# Fitting a nanobody to odorant binding protein 20

Let's begin with a glutamate. It sits near the end of a helix in our target, odorant binding protein 20, and the CDR2 loop of our starting nanobody both rests against it and hydrogen-bonds to its backbone. Beside it lies a nonpolar patch of leucine, isoleucine and methionine, bordered by more acidic residues.

Here is the target: MFSLLVLGFLCGVSALTEEQQQIMESLHAECISQTGATEDMIVNARNGDFSEDNKLKCYMKCVFEELGVLDDDGKVDIDGILAMLPDEYKDVATTVFNKCGTQAGTDVCDAIFQTHKCYYAANSEHYFLP

And here is the starting binder: QVQLQESGGGLVQPGGSLRLSCAASGTSYRLKPMGWYRQAPGKERELVASIFKKGLAIYAESVEGRFTISRDNVKNTLYLQMNSLKPEDTAMYYCRDFNTGSWGQGTQVTVSS

The predicted pose of the binder on its target:
């Protein structure tokens, strides 16, 4: 059972609409199915504990791929991500995305994983993983 | 830039069906996440269905089981099949390209006896 941490959480993270929650839950389920990432890996990653497991790395890539924000070279389409965010977060997100770009990795899954680690390091308060 | 044009709205009786279309034009446009929104009089625009790059479809609870989103990537057309329509579905319906934030002009759906 999840307690009402809403007041503290709302100060650091916007409350999601019901539609946004459904999208996040569906991406979560779909990308677990595609990659085999475990719930523990994903929960830990939300808190900055990034397992070096390829299942988690490819989970992160799966989410970005479903959102259509990876180009043919596997680079993150920053404008595409920003277009999906509420206006109130676009300035903070732009700063993080421009700072991090697309990190280097041994393959696309690893590159996206390293990119997520950069996002968390740049702004842990606003970091999200579905 | 992507240009979006909705069509297929109209007046329909409760329990009836409509199929909305959203034609996307511009450069080679494929495999993008898109959605259908609606706005009833006096209400905020709400997301009713989304389709993502690999075909994952997501629905608002109020339309699940009744509406089906689909896409024809050859024709660059997004569809919304609306079945078992209710008066509560009366709204202006808009398509949106999530990656560009572009909106269409909308098509009216009216469900009334």
């Amino acid at each position: 059972m999840f307690s009402l941490l809403v007041l503290g959480f709302l100060c650091g993270v916007s409350a999601l609409t019901e539609e946004q929650q459904q999208i996040m839950e569906s991406l979560h389920a779909e990308c677990i199915s595609q990659t085999g990432a475990t719930e523990d890996m994903i929960v830990n990653a939300r808190n900055g504990d990034f397992s070096e497991d390829n299942k988690l790395k490819c989970y992160m890539k799966c989410v970005f791929e479903e959102l259509g924000v990876l180009d043919d070279d596997g680079k993150v389409d920053i404008d595409g991500i920003l277009a999906m965010l509420p206006d109130e977060y676009k300035d903070v997100a732009t700063t993080v995305f421009n700072k991090c770009g697309t990190q280097a990795g041994t393959d696309v899954c690893d590159a996206i994983f390293q990119t997520h680690k950069c996002y968390y390091a740049a702004n842990s308060e606003h970091y999200f993983l579905p | 830039q992507v240009q979006l044009q909705e069509s297929g709205g109209g007046l329909v009786q409760p329990g009836g069906s409509l199929r909305l279309s959203c034609a996307a034009s511009g450069t080679s446009y494929r495999l993008k996440p898109m959605g259908w929104y609606r706005q009833a009089p006096g209400k905020e625009r709400e997301l009713v269905a989304s389709i993502f790059k690999k075909g994952l479809a997501i629905y608002a609870e109020s339309v699940e089981g009744r509406f089906t989103i689909s896409r024809d990537n050859v024709k660059n057309t997004l569809y919304l099949q609306m079945n078992s329509l209710k008066p509560e579905d009366t709204a202006m319906y808009y398509c949106r390209d999530f990656n560009t934030g572009s909106w269409g002009q909308g098509t009216q759906v009216t469900v009334s006896s």

All structures and outcomes here are computed, not measured, so real binding may differ. Numbering runs sequentially along each chain, without an antibody scheme, and our glutamate is target Glu66. Each step mutates the best design so far, which we call the reference.

## 1. Ile58 to Val and Phe98 to Leu

Carrying Ile58 to Val in CDR2 and Phe98 to Leu in CDR3, the binder is predicted to bind about as well as the reference. Ile58 lies against target Gln22, Ile23 and Ser26, whereas the shorter valine keeps only Gln22. Phe98 grazes target Ala83 and Met84, and leucine grazes Met84 alone. Smaller nonpolar side chains seem tolerable, but we keep the starting design.

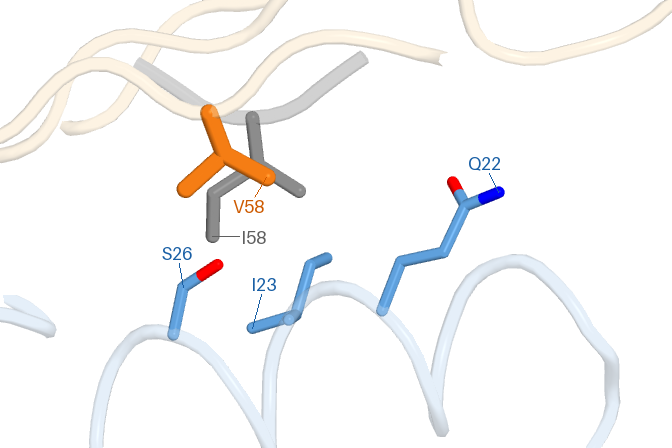
Binder Ile58 to Val, with the old side chain gray, the new one orange, and target Gln22, Ile23 and Ser26 blue. These views use one predicted model apiece and draw its polar contacts as dashes; only those that persist from model to model count as bonds in the text.

## 2. Pro33 to Val and Gly101 to Asp

With Pro33 to Val in CDR1 and Gly101 to Asp in CDR3, the binder forms a stronger modelled interaction than the reference does. Valine keeps proline's contact with target Leu67 and adds Met84, while position 101 only brushes target Ala83, before and after. Binder Lys32 gains a hydrogen bond to the target's Gly68 backbone and a salt bridge to its Asp77, although binder Lys53 and Lys54 lose some contacts around target Glu66.

Better coverage of the nonpolar patch is a plausible reason, but we cannot separate the two mutations. Both go forward.

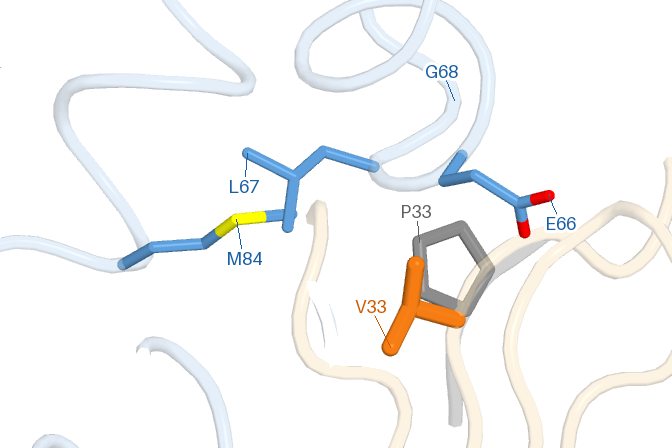
Binder Pro33 to Val, with target Glu66, Leu67, Gly68 and Met84.

## 3. Phe98 to Asp

The Phe98 to Asp variant behaves in the prediction as a severely compromised binder. In the current reference, this CDR3 ring rests on target Ile23 and Met84. With aspartate, the binder cannot be placed reliably, so we have no new contacts to inspect. Presumably it is costly to strip water from a charge against such a greasy surface. Phe98 stays.

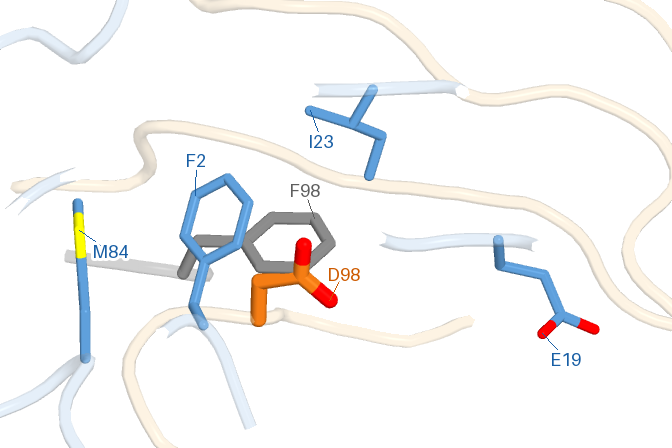
Binder Phe98 to Asp, with target Glu19, Ile23 and Met84.

## 4. Lys54 to Tyr

For this binder, Lys54 to Tyr in CDR2 is expected to hinder binding. Lysine lies along target Glu65 and Glu66. Tyrosine touches and hydrogen-bonds to Glu65 but lets go of Glu66. The new bond may not repay the loss of that contact and of a positive charge beside two acids. We keep lysine.

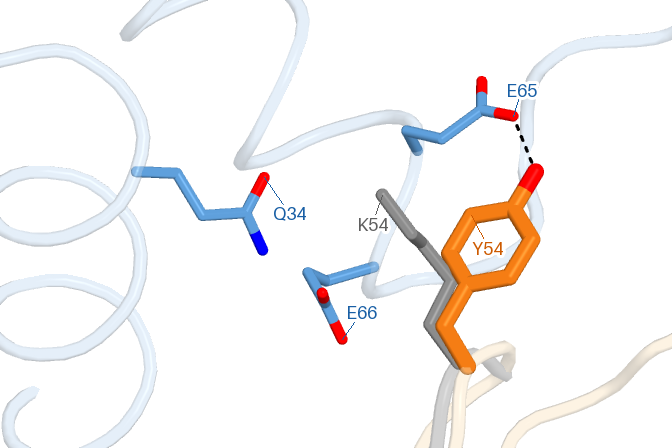
Binder Lys54 to Tyr, with target Gln34, Glu65 and Glu66.

## 5. Tyr29 to Val

Carrying Tyr29 to Val in CDR1, the binder is predicted to be far stronger than the reference. Neither side chain has a lasting contact with the target. Elsewhere, binder Asn99 gains a hydrogen bond to the backbone of target Gly68, while binder Lys32 gives up target Gly68 and Asp77. The loops may settle differently, but the contacts do not explain so large a gain. Val29 joins the reference.

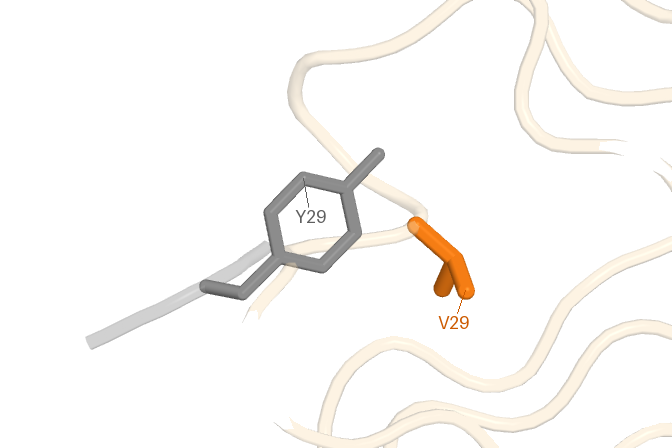
Binder Tyr29 to Val, with the old binder laid onto the new pose and no target residue near enough to draw.

## 6. Phe52 to Pro and Tyr59 to Leu

With Phe52 to Pro and Tyr59 to Leu, both in CDR2, the computed interaction is far weaker than that of the reference. Phe52 nestles among target Ile23, Leu27 and Glu66, and the backbone of Tyr59 hydrogen-bonds to target Gln22. The variant yields no trustworthy arrangement of the complex. Proline removes the ring and restricts the backbone, which could disrupt the loop, though either mutation may be responsible. Neither is kept.

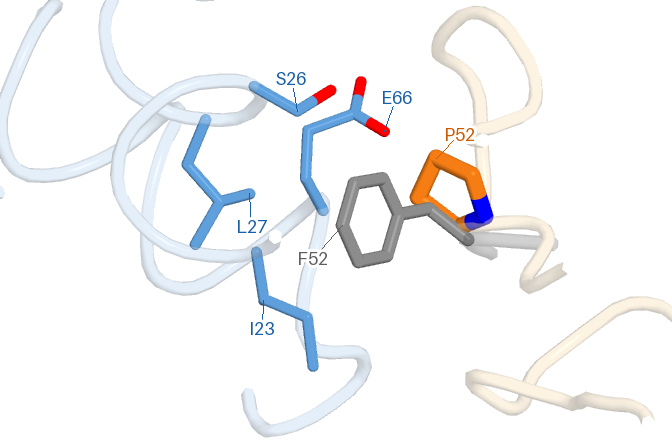
Binder Phe52 to Pro, with target Ile23, Ser26, Leu27 and Glu66.

## 7. Lys53 to Ala

The Lys53 to Ala variant is modelled as an improved binder. This CDR2 lysine makes a salt bridge with target Glu65 and leans on Gly68. Alanine loses both, keeps the backbone-to-backbone hydrogen bond with target Glu66, and now sits against that residue. Binder Lys54 also loses touch with target Glu65. A close fit here seems worth more than a salt bridge, for which water competes. Ala53 goes forward.

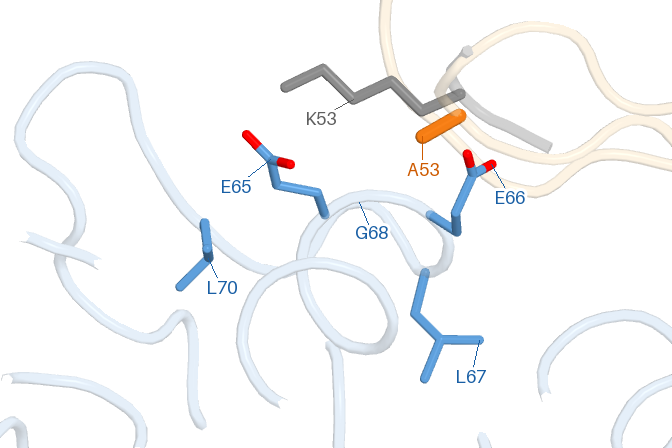
Binder Lys53 to Ala, with target Glu65, Glu66, Leu67 and Gly68.

## 8. Lys54 to Ala

Next door, Lys54 to Ala hinders predicted binding. Lysine rests against target Glu66, which alanine scarcely reaches. In this version of the loop, lysine's length or charge apparently contributes something, so the reference stands.

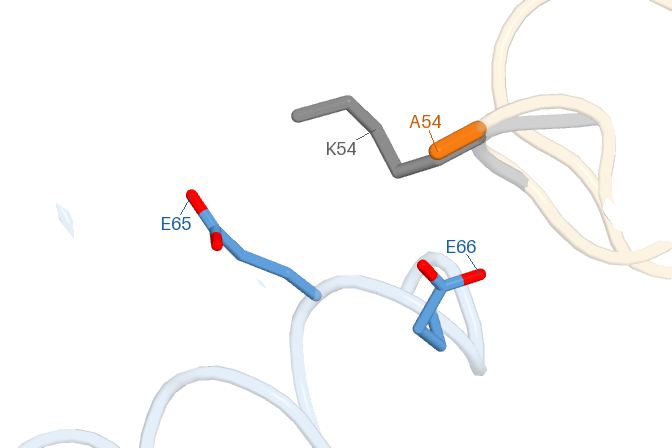
Binder Lys54 to Ala, with target Glu65 and Glu66.

## 9. Arg30 to Ser and Lys54 to Ala

Carrying Arg30 to Ser in CDR1 along with Lys54 to Ala, the binder is expected to be weaker than the reference. Position 30 has no consistent target contact as either residue, and Ala54 again only skims target Glu66. The serine offers no evident rescue, and we drop both mutations.

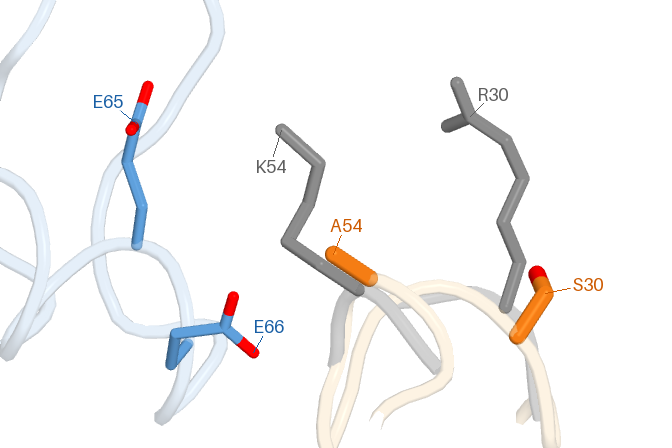
Binder Lys54 to Ala and Arg30 to Ser, with target Glu65 and Glu66.

## 10. Lys54 to Arg

With Lys54 to Arg, the binder forms a modelled interaction that roughly matches that of the reference. Arginine keeps the contact with target Glu66 and extends to Glu65. One long, flexible, positive side chain seems able to stand in for another beside these acids. With no clear gain, lysine remains.

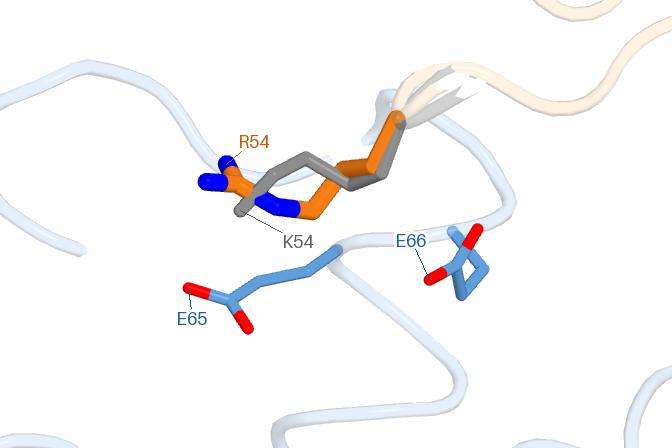
Binder Lys54 to Arg, with target Glu65 and Glu66.

## 11. Ile58 to Tyr, Phe98 to Arg, Thr100 to Ile and Asp101 to Ala

The variant combining Ile58 to Tyr in CDR2 with Phe98 to Arg, Thr100 to Ile and Asp101 to Ala in CDR3 is predicted to be a much poorer binder. Tyr58 keeps target Gln22 but trades Ile23 for Ser26. Arg98 leaves target Met84 for Ile23 and a salt bridge with Glu19. Positions 100 and 101 lose their light touch on target Ala83.

The hydrogen bonds from binder Tyr59 to target Gln22 and from binder Asn99 to target Gly68 also disappear. The salt bridge apparently cannot cover these losses, though we cannot blame any single mutation. All are discarded.

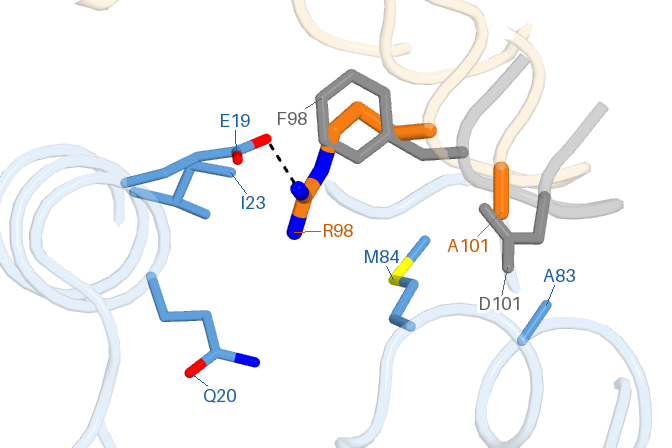
Binder Phe98 to Arg and Asp101 to Ala, with target Glu19, Ile23, Ala83 and Met84.

## 12. Ser28 to Asp

For this binder, Ser28 to Asp in CDR1 is computed to be about neutral for binding. Neither residue engages the target steadily, so the added charge probably faces solvent. Binder Ala53 stops resting on target Glu66, at no evident cost. The reference is unchanged.

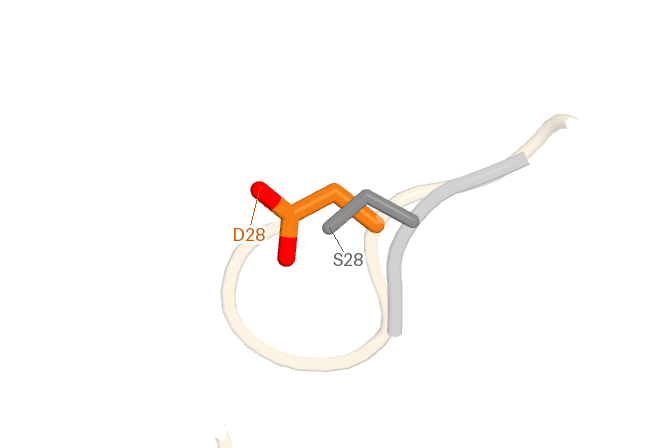
Binder Ser28 to Asp, with no target residue close enough to draw.

## 13. Lys54 to Ile

Carrying Lys54 to Ile, the binder is predicted to be far weaker than the reference. Isoleucine touches target Glu65 as well as Glu66, where lysine touches only Glu66, so lost contact is not the explanation. A branched, uncharged side chain may suit this acidic spot or the loop's backbone poorly. We keep lysine.

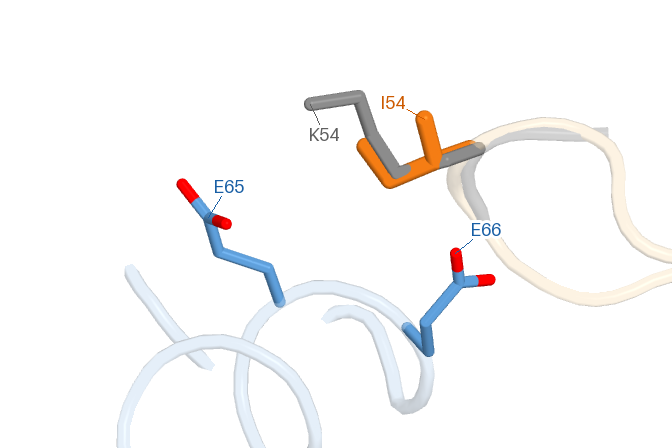
Binder Lys54 to Ile, with target Glu65 and Glu66.

## 14. Ser28 to Asp, Leu31 to Lys, Lys54 to Ala and Ala57 to Ile

With Ser28 to Asp and Leu31 to Lys in CDR1, plus Lys54 to Ala and Ala57 to Ile in CDR2, the modelled interaction is stronger than that of the reference. Positions 28 and 57 still make no stable target contact, and position 31 still just grazes target Gly68.

Now consider CDR2. Ala54 sits against target Glu66, as lysine does, and the backbones of binder Ala54 and Gly55 gain hydrogen bonds to it, although binder Ala53 loses its packing there. Binder Phe52 picks up target Leu67, and binder Leu56 picks up target Leu27.

Recall that alone, Ala54 is unfavorable and Asp28 neutral. The combination may let the loop seat more closely, making lysine dispensable, but no one mutation can take the credit. All four go forward.

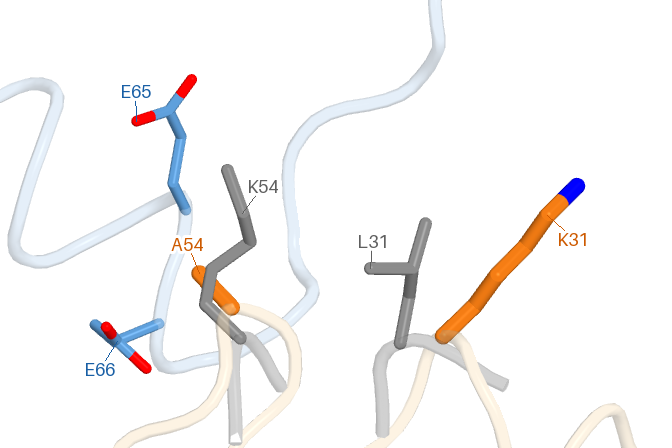
Binder Lys54 to Ala and Leu31 to Lys, with target Glu65 and Glu66.

## 15. Gly55 to Arg and Phe98 to Tyr

The variant with Gly55 to Arg in CDR2 and Phe98 to Tyr in CDR3 behaves in the prediction as roughly equivalent to the reference. Arg55 preserves the backbone hydrogen bond to target Glu66 and adds contact with Gln34. Tyr98 lies on target Met84 just as phenylalanine does, suggesting that either ring serves. Neither mutation is adopted.

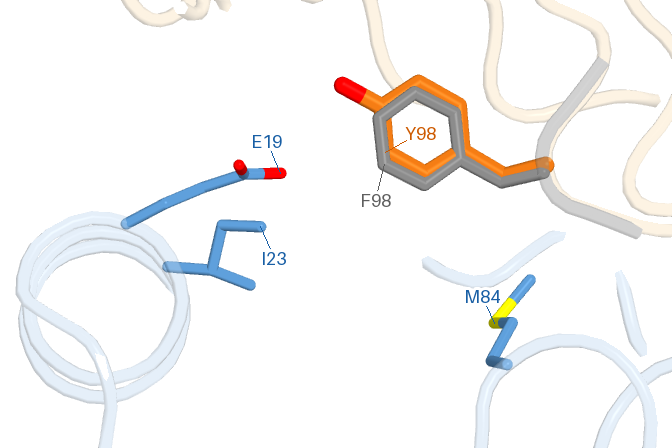
Binder Phe98 to Tyr, with target Glu19, Ile23 and Met84.

## 16. Val33 to Pro, Ala54 to Tyr, Ile58 to Gly and Tyr59 to Gly

Together, Val33 to Pro in CDR1 and Ala54 to Tyr, Ile58 to Gly and Tyr59 to Gly in CDR2 are expected to hinder binding greatly. Pro33 keeps target Leu67 but loses Met84. Tyr54 retains its hold on target Glu66 and adds Glu65. Gly58 abandons target Gln22 and Ile23 and hardly reaches Ser26, while Gly59 loses the hydrogen bond to target Gln22.

Binder Ala53 regains packing against target Glu66, but binder Gly55 and Leu56 lose their bonds to it, as binder Asn99 does with target Gly68. Less nonpolar contact and a looser backbone are plausible causes. The reference stays.

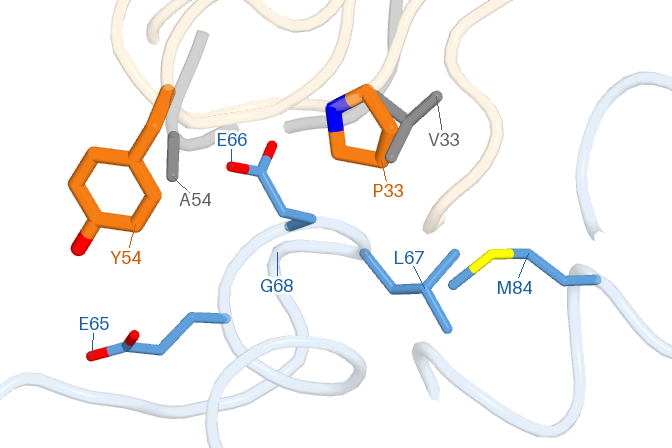
Binder Val33 to Pro and Ala54 to Tyr, with target Glu65, Glu66, Leu67 and Met84.

## What this target wants

The best design overall comes from step 14, with a confidently modelled interface and far better predicted binding than the start. It carries Asp28, Val29, Lys31, Val33, Ala53, Ala54, Ile57 and Asp101.

Here is its sequence: QVQLQESGGGLVQPGGSLRLSCAASGTDVRKKVMGWYRQAPGKERELVASIFAAGLIIYAESVEGRFTISRDNVKNTLYLQMNSLKPEDTAMYYCRDFNTDSWGQGTQVTVSS

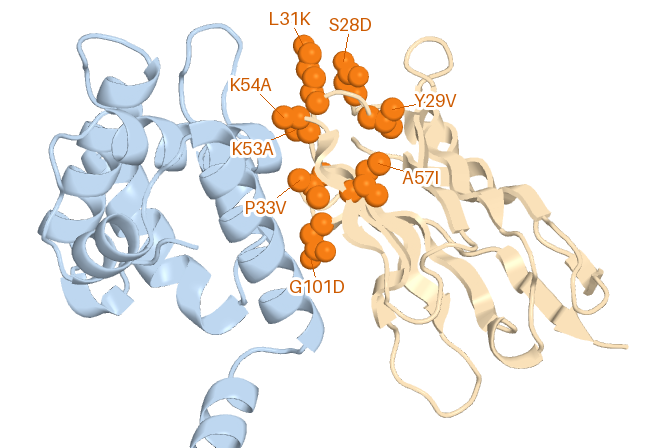
The whole final complex, with the target pale blue, the binder pale orange and the side chains that differ from the start as orange spheres.

First, the predictions favor a CDR2 that grips target Glu66 through the backbone of binder residues 53 to 56. Alanine suits position 53. Position 54 depends on context: lysine or arginine does best among single changes, and alanine succeeds only with its companion mutations.

Second, they favor nonpolar cover for the target's Ile23, Leu27, Leu67 and Met84. In the binder, that means valine at 33, aromatic rings at 52 and 98, and aliphatic side chains at 56 and 58. Around this core, binder Tyr37 and Arg96 pair with target Glu19, binder Tyr59 bonds to target Gln22, and binder Asn99 bonds to the target backbone at Leu67 and Gly68. Away from the interface, valine is strongly preferred to tyrosine at binder position 29.

Finally, the predictions disfavor aspartate at binder position 98, isoleucine or tyrosine at 54, and combinations that put proline at 52, arginine at 98 or glycines at 58 and 59. Acidic as this site is, they tend to reward close packing and backbone hydrogen bonds over extra salt bridges.